Fitting a helical minibinder to a carboxypeptidase-like regulatory domain

How do you cover a protein surface that mixes oily side chains with charged and polar groups? Burying the oily ones is favorable, but every polar group taken from water needs a new partner. That is the problem posed by this site on a carboxypeptidase-like regulatory domain-containing protein from Pricia.

Target sequence: MKTVFLFVSLMLSMAAAAQSYGSVSGTIIDMEMNGEPLLFANIELKGAQKSAQTNLNGNFEIAEVDPGTYILAISFPGYETLEMPVKIEQNKRVSVQRELNAKSIDIGAALQAEGISKRQISGLVSSSSR

Starting binder, 82 residues in three helices: DNDDEPLTEEQEKAVERFVYLMAVYSSRIAPEKSAKLLEEFFKIALEQLDSLVEKQGLPDRVYEGLRQMIEESYERLMAKIQ

Co-folded model of the target and the binder:
């Protein structure tokens, strides 16, 4: 009797402590640049309090996520934030590939901050035989 | 190659968006003060420029101007790391 109770109690404790995580990974594409990777996009898994950024290849990963349903939020300055539900299952990696679209972009202000004027760009695009 | 023709509105917008994007990327890279990261980004920026030029059919003068702009930005950012 005692041995069986101890074994059952241990199995219940092991089951309660056994936690199998999932993960989500993916690629973020810049629709404004014909599907080029979007670098440094912010990735948030709402409800799990985890986040990541896309790397120089546009890839991200959020690991060690408890099973459940979350909201994956993808954002970048000047782009529309994308939110989508994701279901995380134990011992599984969810793979996503999503695209971001630009909002209305004020290129003048952004270029001015970098010291680049629209006049410099116009010089690049104008005819050389003017 | 039509160096004497003005760009189309679509080509101009694509160039403007490319320059904006490079500016945002540079603003994210500069605080890291990492020569390795900056060198890796410079290679990627040139690859994306090649893709832009091919996809949009941009003339050589635009390629050369954008390449020079990227190179000058790279040199400026590298100098700040020292």
């Amino acid at each position: 009797m005692k041995t069986v109770f101890l074994f059952v109690s241990l199995m219940l404790s092991m089951a309660a402590a056994a936690q199998s995580y999932g993960s989500v990974s993916g690629t973020i594409i810049d629709m404004e640049m014909n599907g080029e990777p979007l670098l440094f996009a912010n990735i948030e898994l709402k409800g799990a309090q985890k986040s990541a950024q896309t790397n120089l290849n546009g890839n991200f990963e959020i690991a060690e996520v408890d099973p459940g349903t979350y909201i994956l939020a993808i954002s970048f300055p000047g782009y529309e934030t994308l939110e989508m539900p994701v279901k995380i299952e134990q011992n599984k990696r969810v793979s996503v590939q999503r695209e971001l679209n630009a909002k209305s972009i004020d290129i003048g202000a952004a270029l001015q901050a970098e010291g680049i004027s629209k006049r410099q760009i116009s010089g690049l695009v104008s005819s050389s035989s003017r | 190659d039509n160096d004497d023709e003005p760009l189309t509105e679509e080509q101009e917008k694509a160039v403007e968006r490319f320059v904006y994007l490079m500016a945002v990327y540079s603003s994210r890279i500069a605080p890291e003060k990492s020569a390795k990261l900056l060198e890796e980004f410079f290679k990627i920026a040139l690859e994306q420029l090649d893709s832009l030029v091919e996809k949009q059919g941009l003339p050589d003068r635009v390629y050369e101007g954008l390449r020079q702009m990227i190179e000058e930005s790279y040199e400026r950012l590298m100098a700040k790391i020292q």

All structures and binding effects here are computed predictions, not measurements. Each design applies edits to the binder's running best, initially the starting sequence.

Problem: Suppose you are considering ordering I44V. Should it bind better or worse than the running best?

Solution: Better, by prediction. Ile44, in binder helix 2, rests against target Leu56, whereas the smaller valine only grazes Leu39 and Leu56. Binder Phe41 gains contact with that same Leu56, so trimming the side chain may let the nearby ring settle. I44V is carried forward.

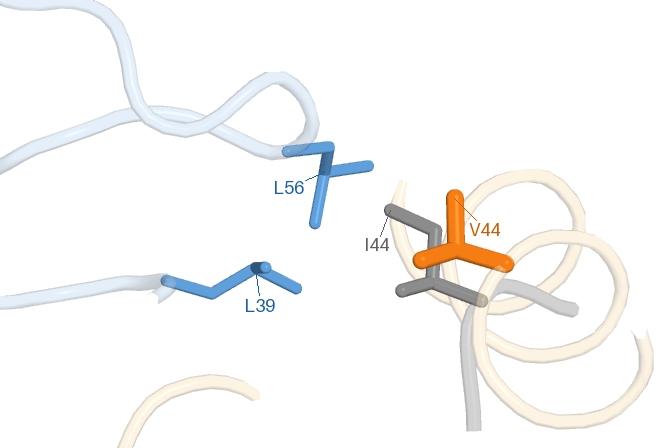
I44V beside target Leu39 and Leu56, with the old side chain gray, the new one orange and target residues blue. Here and below, any dashes link polar atoms that lie close in one sampled model; the text follows the consensus of the predictions, so the two can differ.

Problem: Does Y25Q hold the target more tightly?

Solution: Seemingly not; its predicted grip loosens greatly. Tyr25, in binder helix 1, lies against target Leu38, Leu39, Phe40 and Phe76 and hydrogen-bonds to the Leu39 backbone. Glutamine keeps that bond and touches both phenylalanines but no longer covers the leucines. The broad ring evidently supplies something the hydrogen bond cannot. The edit is dropped.

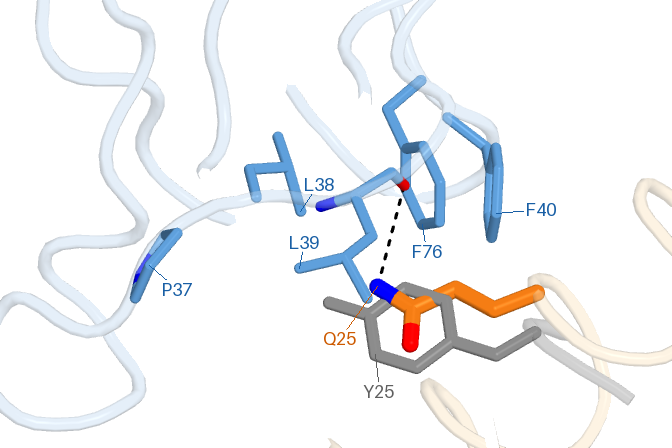
Y25Q among target Leu38, Leu39, Phe40 and Phe76.

Problem: Is Q48S+S51A+L52A+M69Q affinity-enhancing, affinity-reducing or neutral?

Solution: Strongly affinity-reducing in the model, which finds no reliable bound arrangement. In the running best, binder Gln48 and Ser51 hydrogen-bond to the target loop spanning Asn34 to Pro37, while binder Leu52 and Met69 cover target Met33 and Leu124. Shorter or more polar replacements plausibly weaken these contacts, but no single edit can be blamed. None is kept.

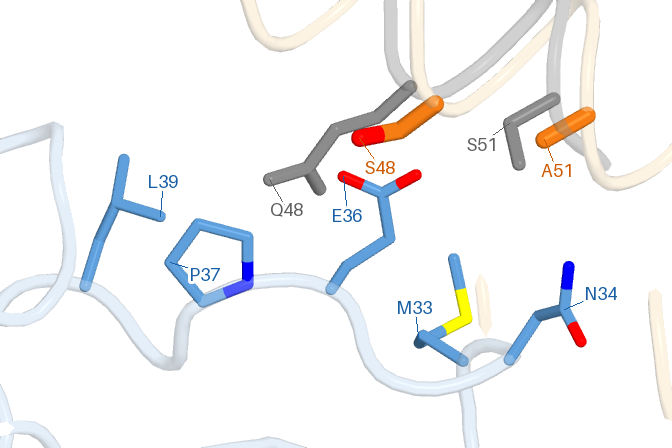
Q48S and S51A near target Met33, Asn34, Glu36 and Pro37.

Problem: Which word fits the binding of K55R, stronger or weaker?

Solution: Neither; it is predicted to be about equal. Arginine, in binder helix 2, keeps lysine's contact with target Asn34 and adds a salt bridge to Glu36. Meanwhile binder Gln48 loses its hydrogen bond to the target's Pro37 backbone, which may offset the gain. The running best stands.

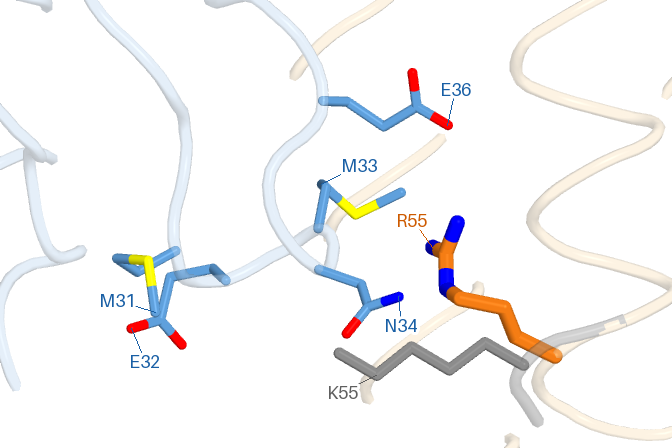
K55R near target Asn34 and Glu36.

Problem: Would an order for F18Q+F41K buy a better or worse binder?

Solution: Much worse, by prediction, with no dependable docking. Binder Phe18 in helix 1 covers target Met33, and binder Phe41 in helix 2 covers Leu39 and Leu56. Both edits put polar groups where rings met oily surface, a likely cost whose shares cannot be separated. Both are discarded.

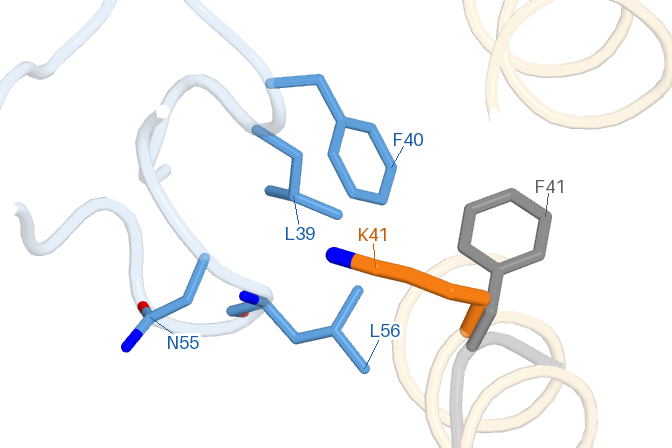
F41K, laid onto the earlier design's pose, near target Leu39, Phe40 and Leu56.

Problem: Does A23Y+Q48V+K55H+L66Y tighten the hold?

Solution: Apparently not; the modelled hold is far weaker and its geometry uncertain. Binder Ala23 sits against target Glu114 and Ile116, and binder Leu66 against Leu124, so tyrosines might crowd either spot. Valine at binder position 48 also lacks glutamine's hydrogen-bonding group, and histidine shortens the reach toward target Asn34. The cause stays unresolved, and the running best remains.

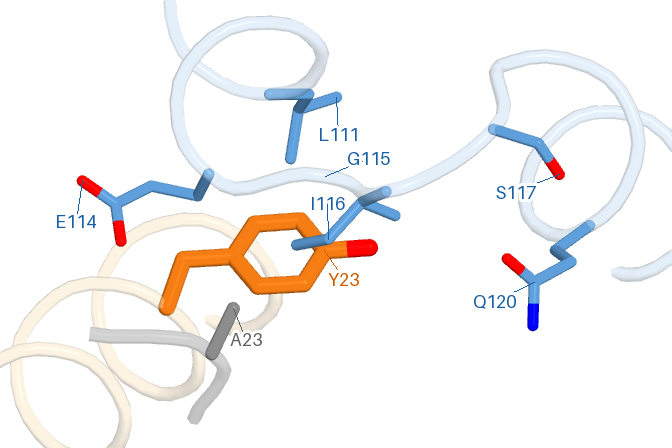
A23Y, laid onto the earlier design's pose, near target Glu114 and Ile116.

Problem: Classify P6I+V19F+Q48I+K55S as affinity-enhancing, affinity-reducing or neutral.

Solution: Predicted to be sharply affinity-reducing, without a trustworthy complex. Binder Val19 fits against target Ile116 and Ile121, where phenylalanine may be too large. Binder Gln48 and Lys55 give up long polar side chains facing the target's Asn34 to Pro37 loop, while binder Pro6 only brushed Ser127. Any of these edits could contribute, and all are set aside.

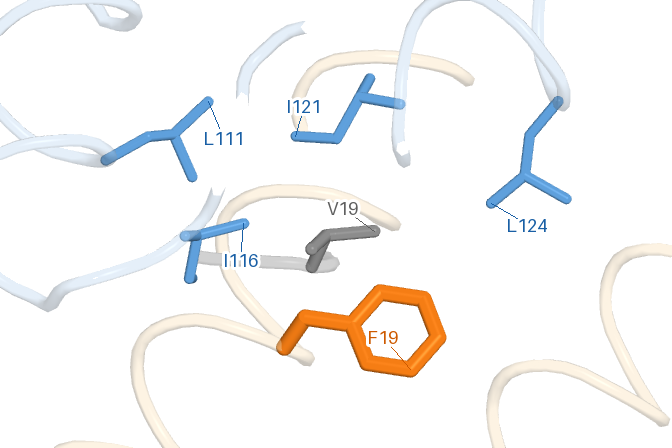
V19F, laid onto the earlier design's pose, near target Leu111, Ile116 and Ile121.

Problem: Is binding stronger or weaker with D3N+S27R?

Solution: About equal in the prediction. Binder position 3 has no lasting target contact either way. In helix 1, Ser27 hardly reaches target Glu114, while arginine forms a salt bridge with it. Exposed ion pairs compete with water and often gain little, and binder Arg28 also trades its bond to the target's Phe40 backbone for one to Gln53. Neither edit is adopted.

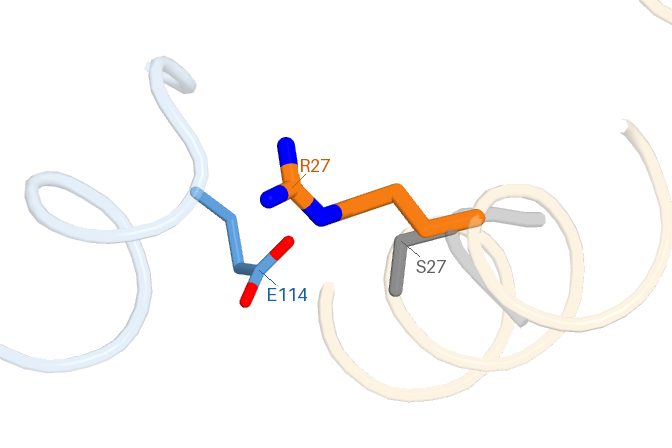
S27R beside target Glu114.

Problem: Before ordering L21F+I29D, should you expect better or worse binding?

Solution: Expect far worse; the model cannot place it with confidence. In binder helix 1, Leu21 meets target Phe76 and Ile29 meets Phe40. A bigger ring could overfill the first spot, and aspartate is a poor partner for an aromatic face at the second. Either may be responsible, and both are dropped.

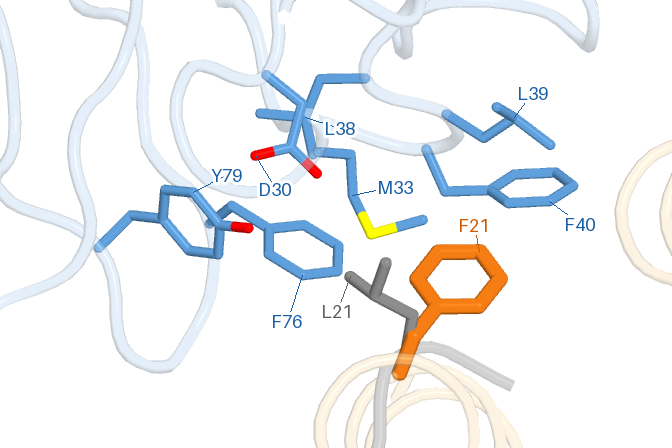
L21F near target Met33, Leu38, Phe40 and Phe76.

Problem: Does A35V+Q48M+K55R+G57N grip more tightly?

Solution: Seemingly not; its computed grip stays similar. Binder positions 35 and 57 make no stable target contact. Binder Met48 exchanges glutamine's contacts with target Glu36 and Pro37 for nonpolar contact with Leu39, and binder Arg55 again pairs with Glu36. Glutamine's hydrogen bond thus looks dispensable, at least in this combination. The running best is unchanged.

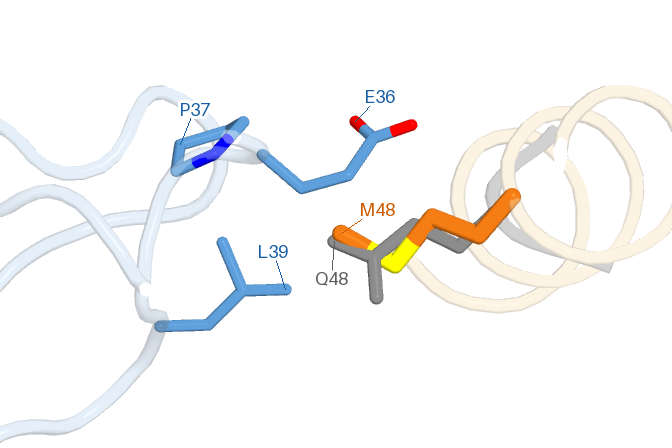
Q48M near target Glu36, Pro37 and Leu39.

Problem: Is E5R+Q48K+S51R+L52F affinity-enhancing, affinity-reducing or neutral?

Solution: Affinity-enhancing, by prediction. In binder helix 2, Lys48 retains the hydrogen bond to the target's Pro37 backbone, touches Leu39 and forms a salt bridge with Glu36. Binder Arg51 replaces serine's hydrogen bonds to target Asn34 and Glu36 with its own salt bridge to Glu36. Binder Phe52 covers target Met33 as leucine did, and Arg5 makes no lasting contact. Matching the acidic loop with positive charge is a plausible explanation, though no edit is isolated. All four enter the running best.

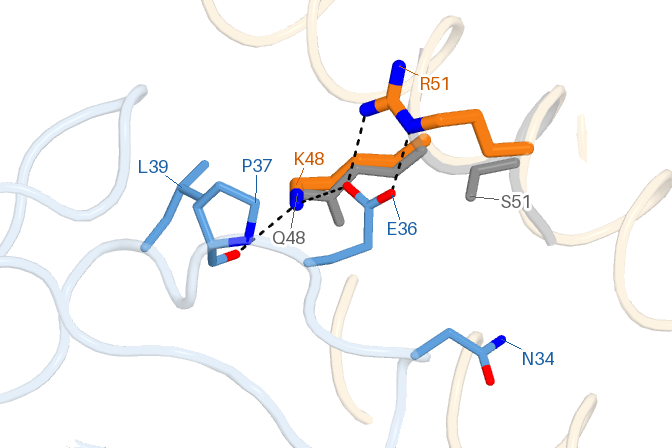
Q48K and S51R near target Asn34, Glu36, Pro37 and Leu39.

Problem: Stronger or weaker: which describes Y25M+L37D?

Solution: Weaker, in the model. Binder Met25 still touches target Leu39 and Phe40 but loses tyrosine's contacts with Leu38 and Phe76 and its backbone hydrogen bond. In binder helix 2, Asp37 abandons leucine's contact with target Leu56. The result fits a preference for tyrosine at 25, although the aspartate may share the cost. Neither is kept.

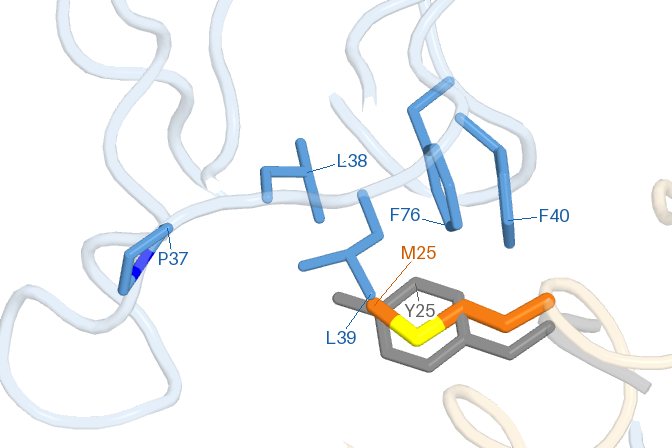
Y25M among target Leu38, Leu39, Phe40 and Phe76.

Problem: If you order I29V+K80L, will binding be better or worse?

Solution: Neither; the prediction is about the same. Binder Val29 meets target Phe40 just as isoleucine does, suggesting that a smaller oily group suffices. Position 80, in binder helix 3, has no persistent target contact with either side chain. The running best stays.

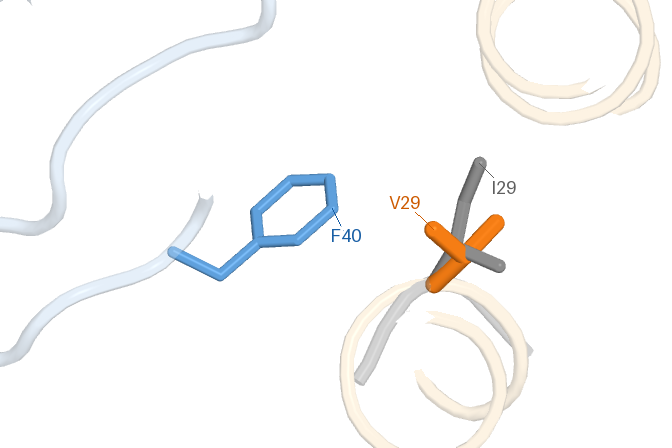
I29V beside target Phe40.

Problem: Does L66R hold on more firmly?

Solution: Seemingly not; predicted binding falls steeply, and no convincing complex emerges. Leu66, in binder helix 3, lies against target Leu124. Arginine probably brings an unpartnered charge into this oily contact and may also disturb the binder's own fold. Here one edit alone accounts for the loss, and leucine is retained.

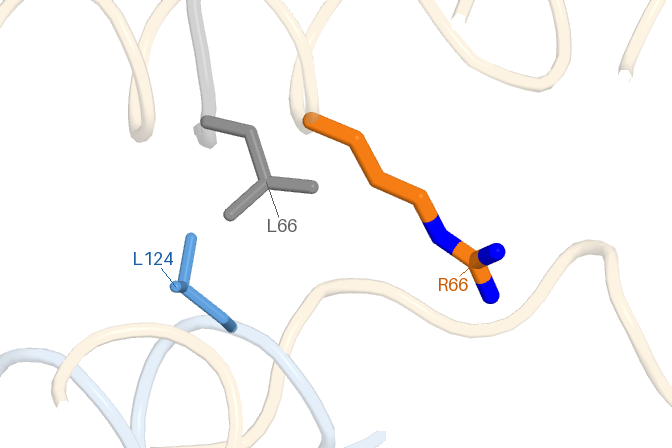
L66R, laid onto the earlier design's pose, beside target Leu124.

Problem: Would you class K13R as affinity-enhancing, affinity-reducing or neutral?

Solution: Neutral, as computed. Neither lysine nor arginine at this position in binder helix 1 engages the target consistently, and the charge is conserved, so little change makes sense. The edit is not carried forward.

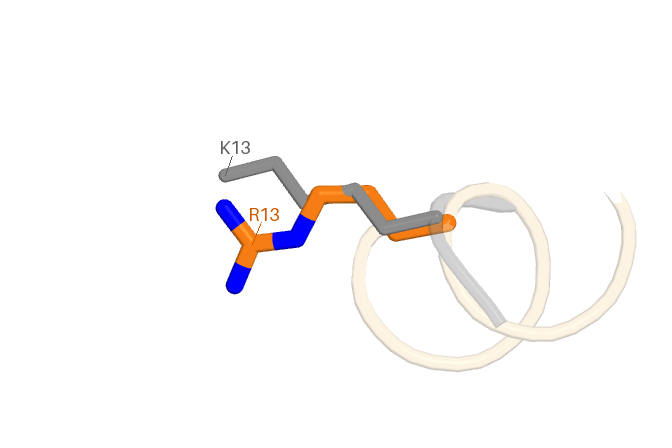
K13R, with no target residue close enough to be drawn.

Problem: Does E16K+R28K+F41L+M69L bind more strongly or more weakly?

Solution: Neither; predicted binding is about equal. Binder Lys16 adds target Ile107 to glutamate's contacts with Leu111 and Ile121. Binder Lys28 loses arginine's hydrogen bonds to target Asn42 and the Phe40 backbone, but lies against Phe40, Phe76 and Pro77. Binder Leu41 keeps target Phe40 and Leu56 while losing Leu39, and binder Leu69 still meets Leu124. Gains and losses may cancel, and the running best stands.

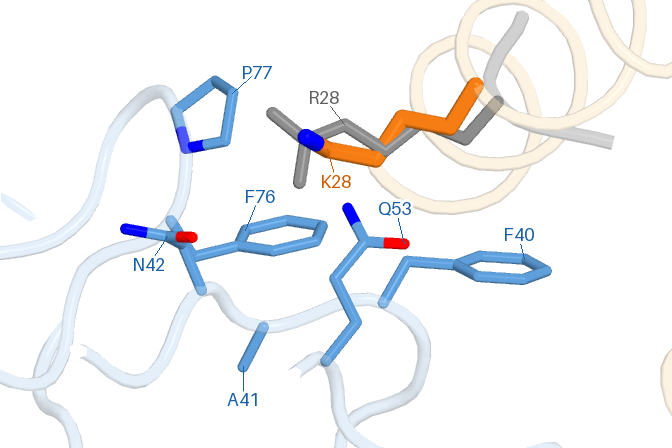
R28K near target Phe40, Asn42, Phe76 and Pro77.

Problem: Is E16L+K55R worth ordering: does it bind better or worse?

Solution: Better, according to the model. In binder helix 1, Leu16 replaces a charged glutamate against target Leu111 and Ile121 and also reaches Ile107. Binder Arg55 keeps target Asn34 and adds a salt bridge to Glu36. Lysine at 16 reached the same residues without an overall gain, and K55R alone was neutral on an earlier background. Leucine's oily character is therefore the likelier explanation, though it is never tested alone. Both edits are carried forward.

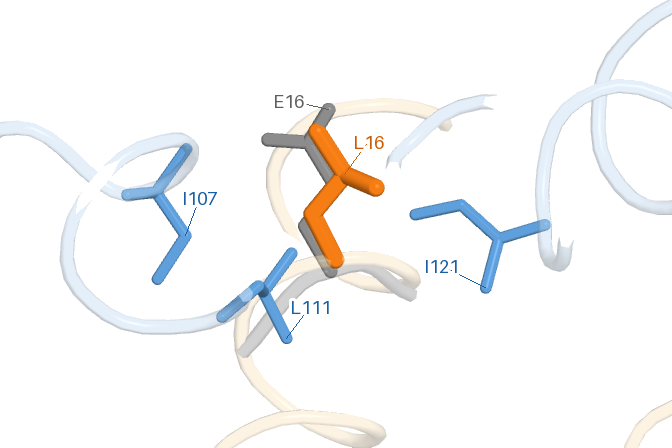
E16L among target Ile107, Leu111 and Ile121.

Problem: Does Y20M+E40K have a tighter grip?

Solution: Seemingly not; the predicted grip is far looser. Tyr20, in binder helix 1, spans target Pro77, Ile105, Ile107, Ala110, Leu111 and Glu114, whereas methionine merely grazes Ile116. Binder Leu16 and Val19 also lose target Leu111. Binder position 40 only skims target Leu56 before and after, so the missing ring is the likelier cause, though the charge reversal is not excluded. Both edits are dropped.

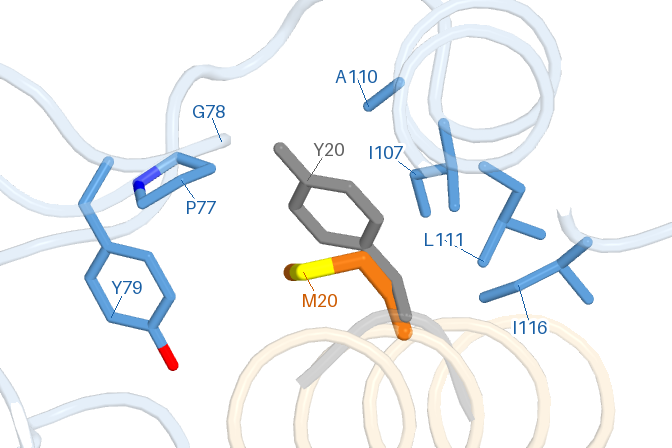
Y20M near target Pro77, Ile107, Ala110, Leu111 and Ile116.

The overall best design carries E5R+E16L+I44V+Q48K+S51R+L52F+K55R. It has a confidently modelled interface and is predicted to bind far better than the start.

Final sequence: DNDDRPLTEEQEKAVLRFVYLMAVYSSRIAPEKSAKLLEEFFKVALEKLDRFVERQGLPDRVYEGLRQMIEESYERLMAKIQ

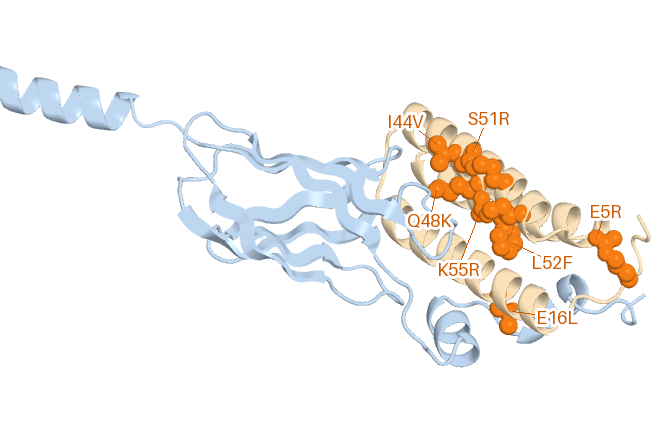
The final complex, with the target pale blue, the binder pale orange and side chains that differ from the start as orange spheres.

For this target, the predictions favor a broad nonpolar interface centered on binder helix 1. Tyr25 covers target Leu38, Leu39, Phe40 and Phe76, and Tyr20 spans Pro77 and the helix around Ile107. Beside them, binder Leu16 and Val19 suit target Leu111 and Ile121. The other oily contacts should stay oily: binder 18 and 52 on target Met33, 21 on Phe76, 29 on Phe40, 37 and 41 on Leu56, and 66 and 69 on Leu124. Valine is preferred to isoleucine at binder position 44.

Facing target Glu36, the predictions favor long, positive side chains at binder positions 48, 51 and 55, although the evidence comes from combinations and an added salt bridge does not guarantee a gain. They argue most directly against glutamine at 25 and arginine at 66. With less certainty, they discourage removing the ring at 20, putting polar groups on the other oily contacts, shortening the side chains facing the Glu36 loop, and adding bulky rings at 19, 21, 23 or 66.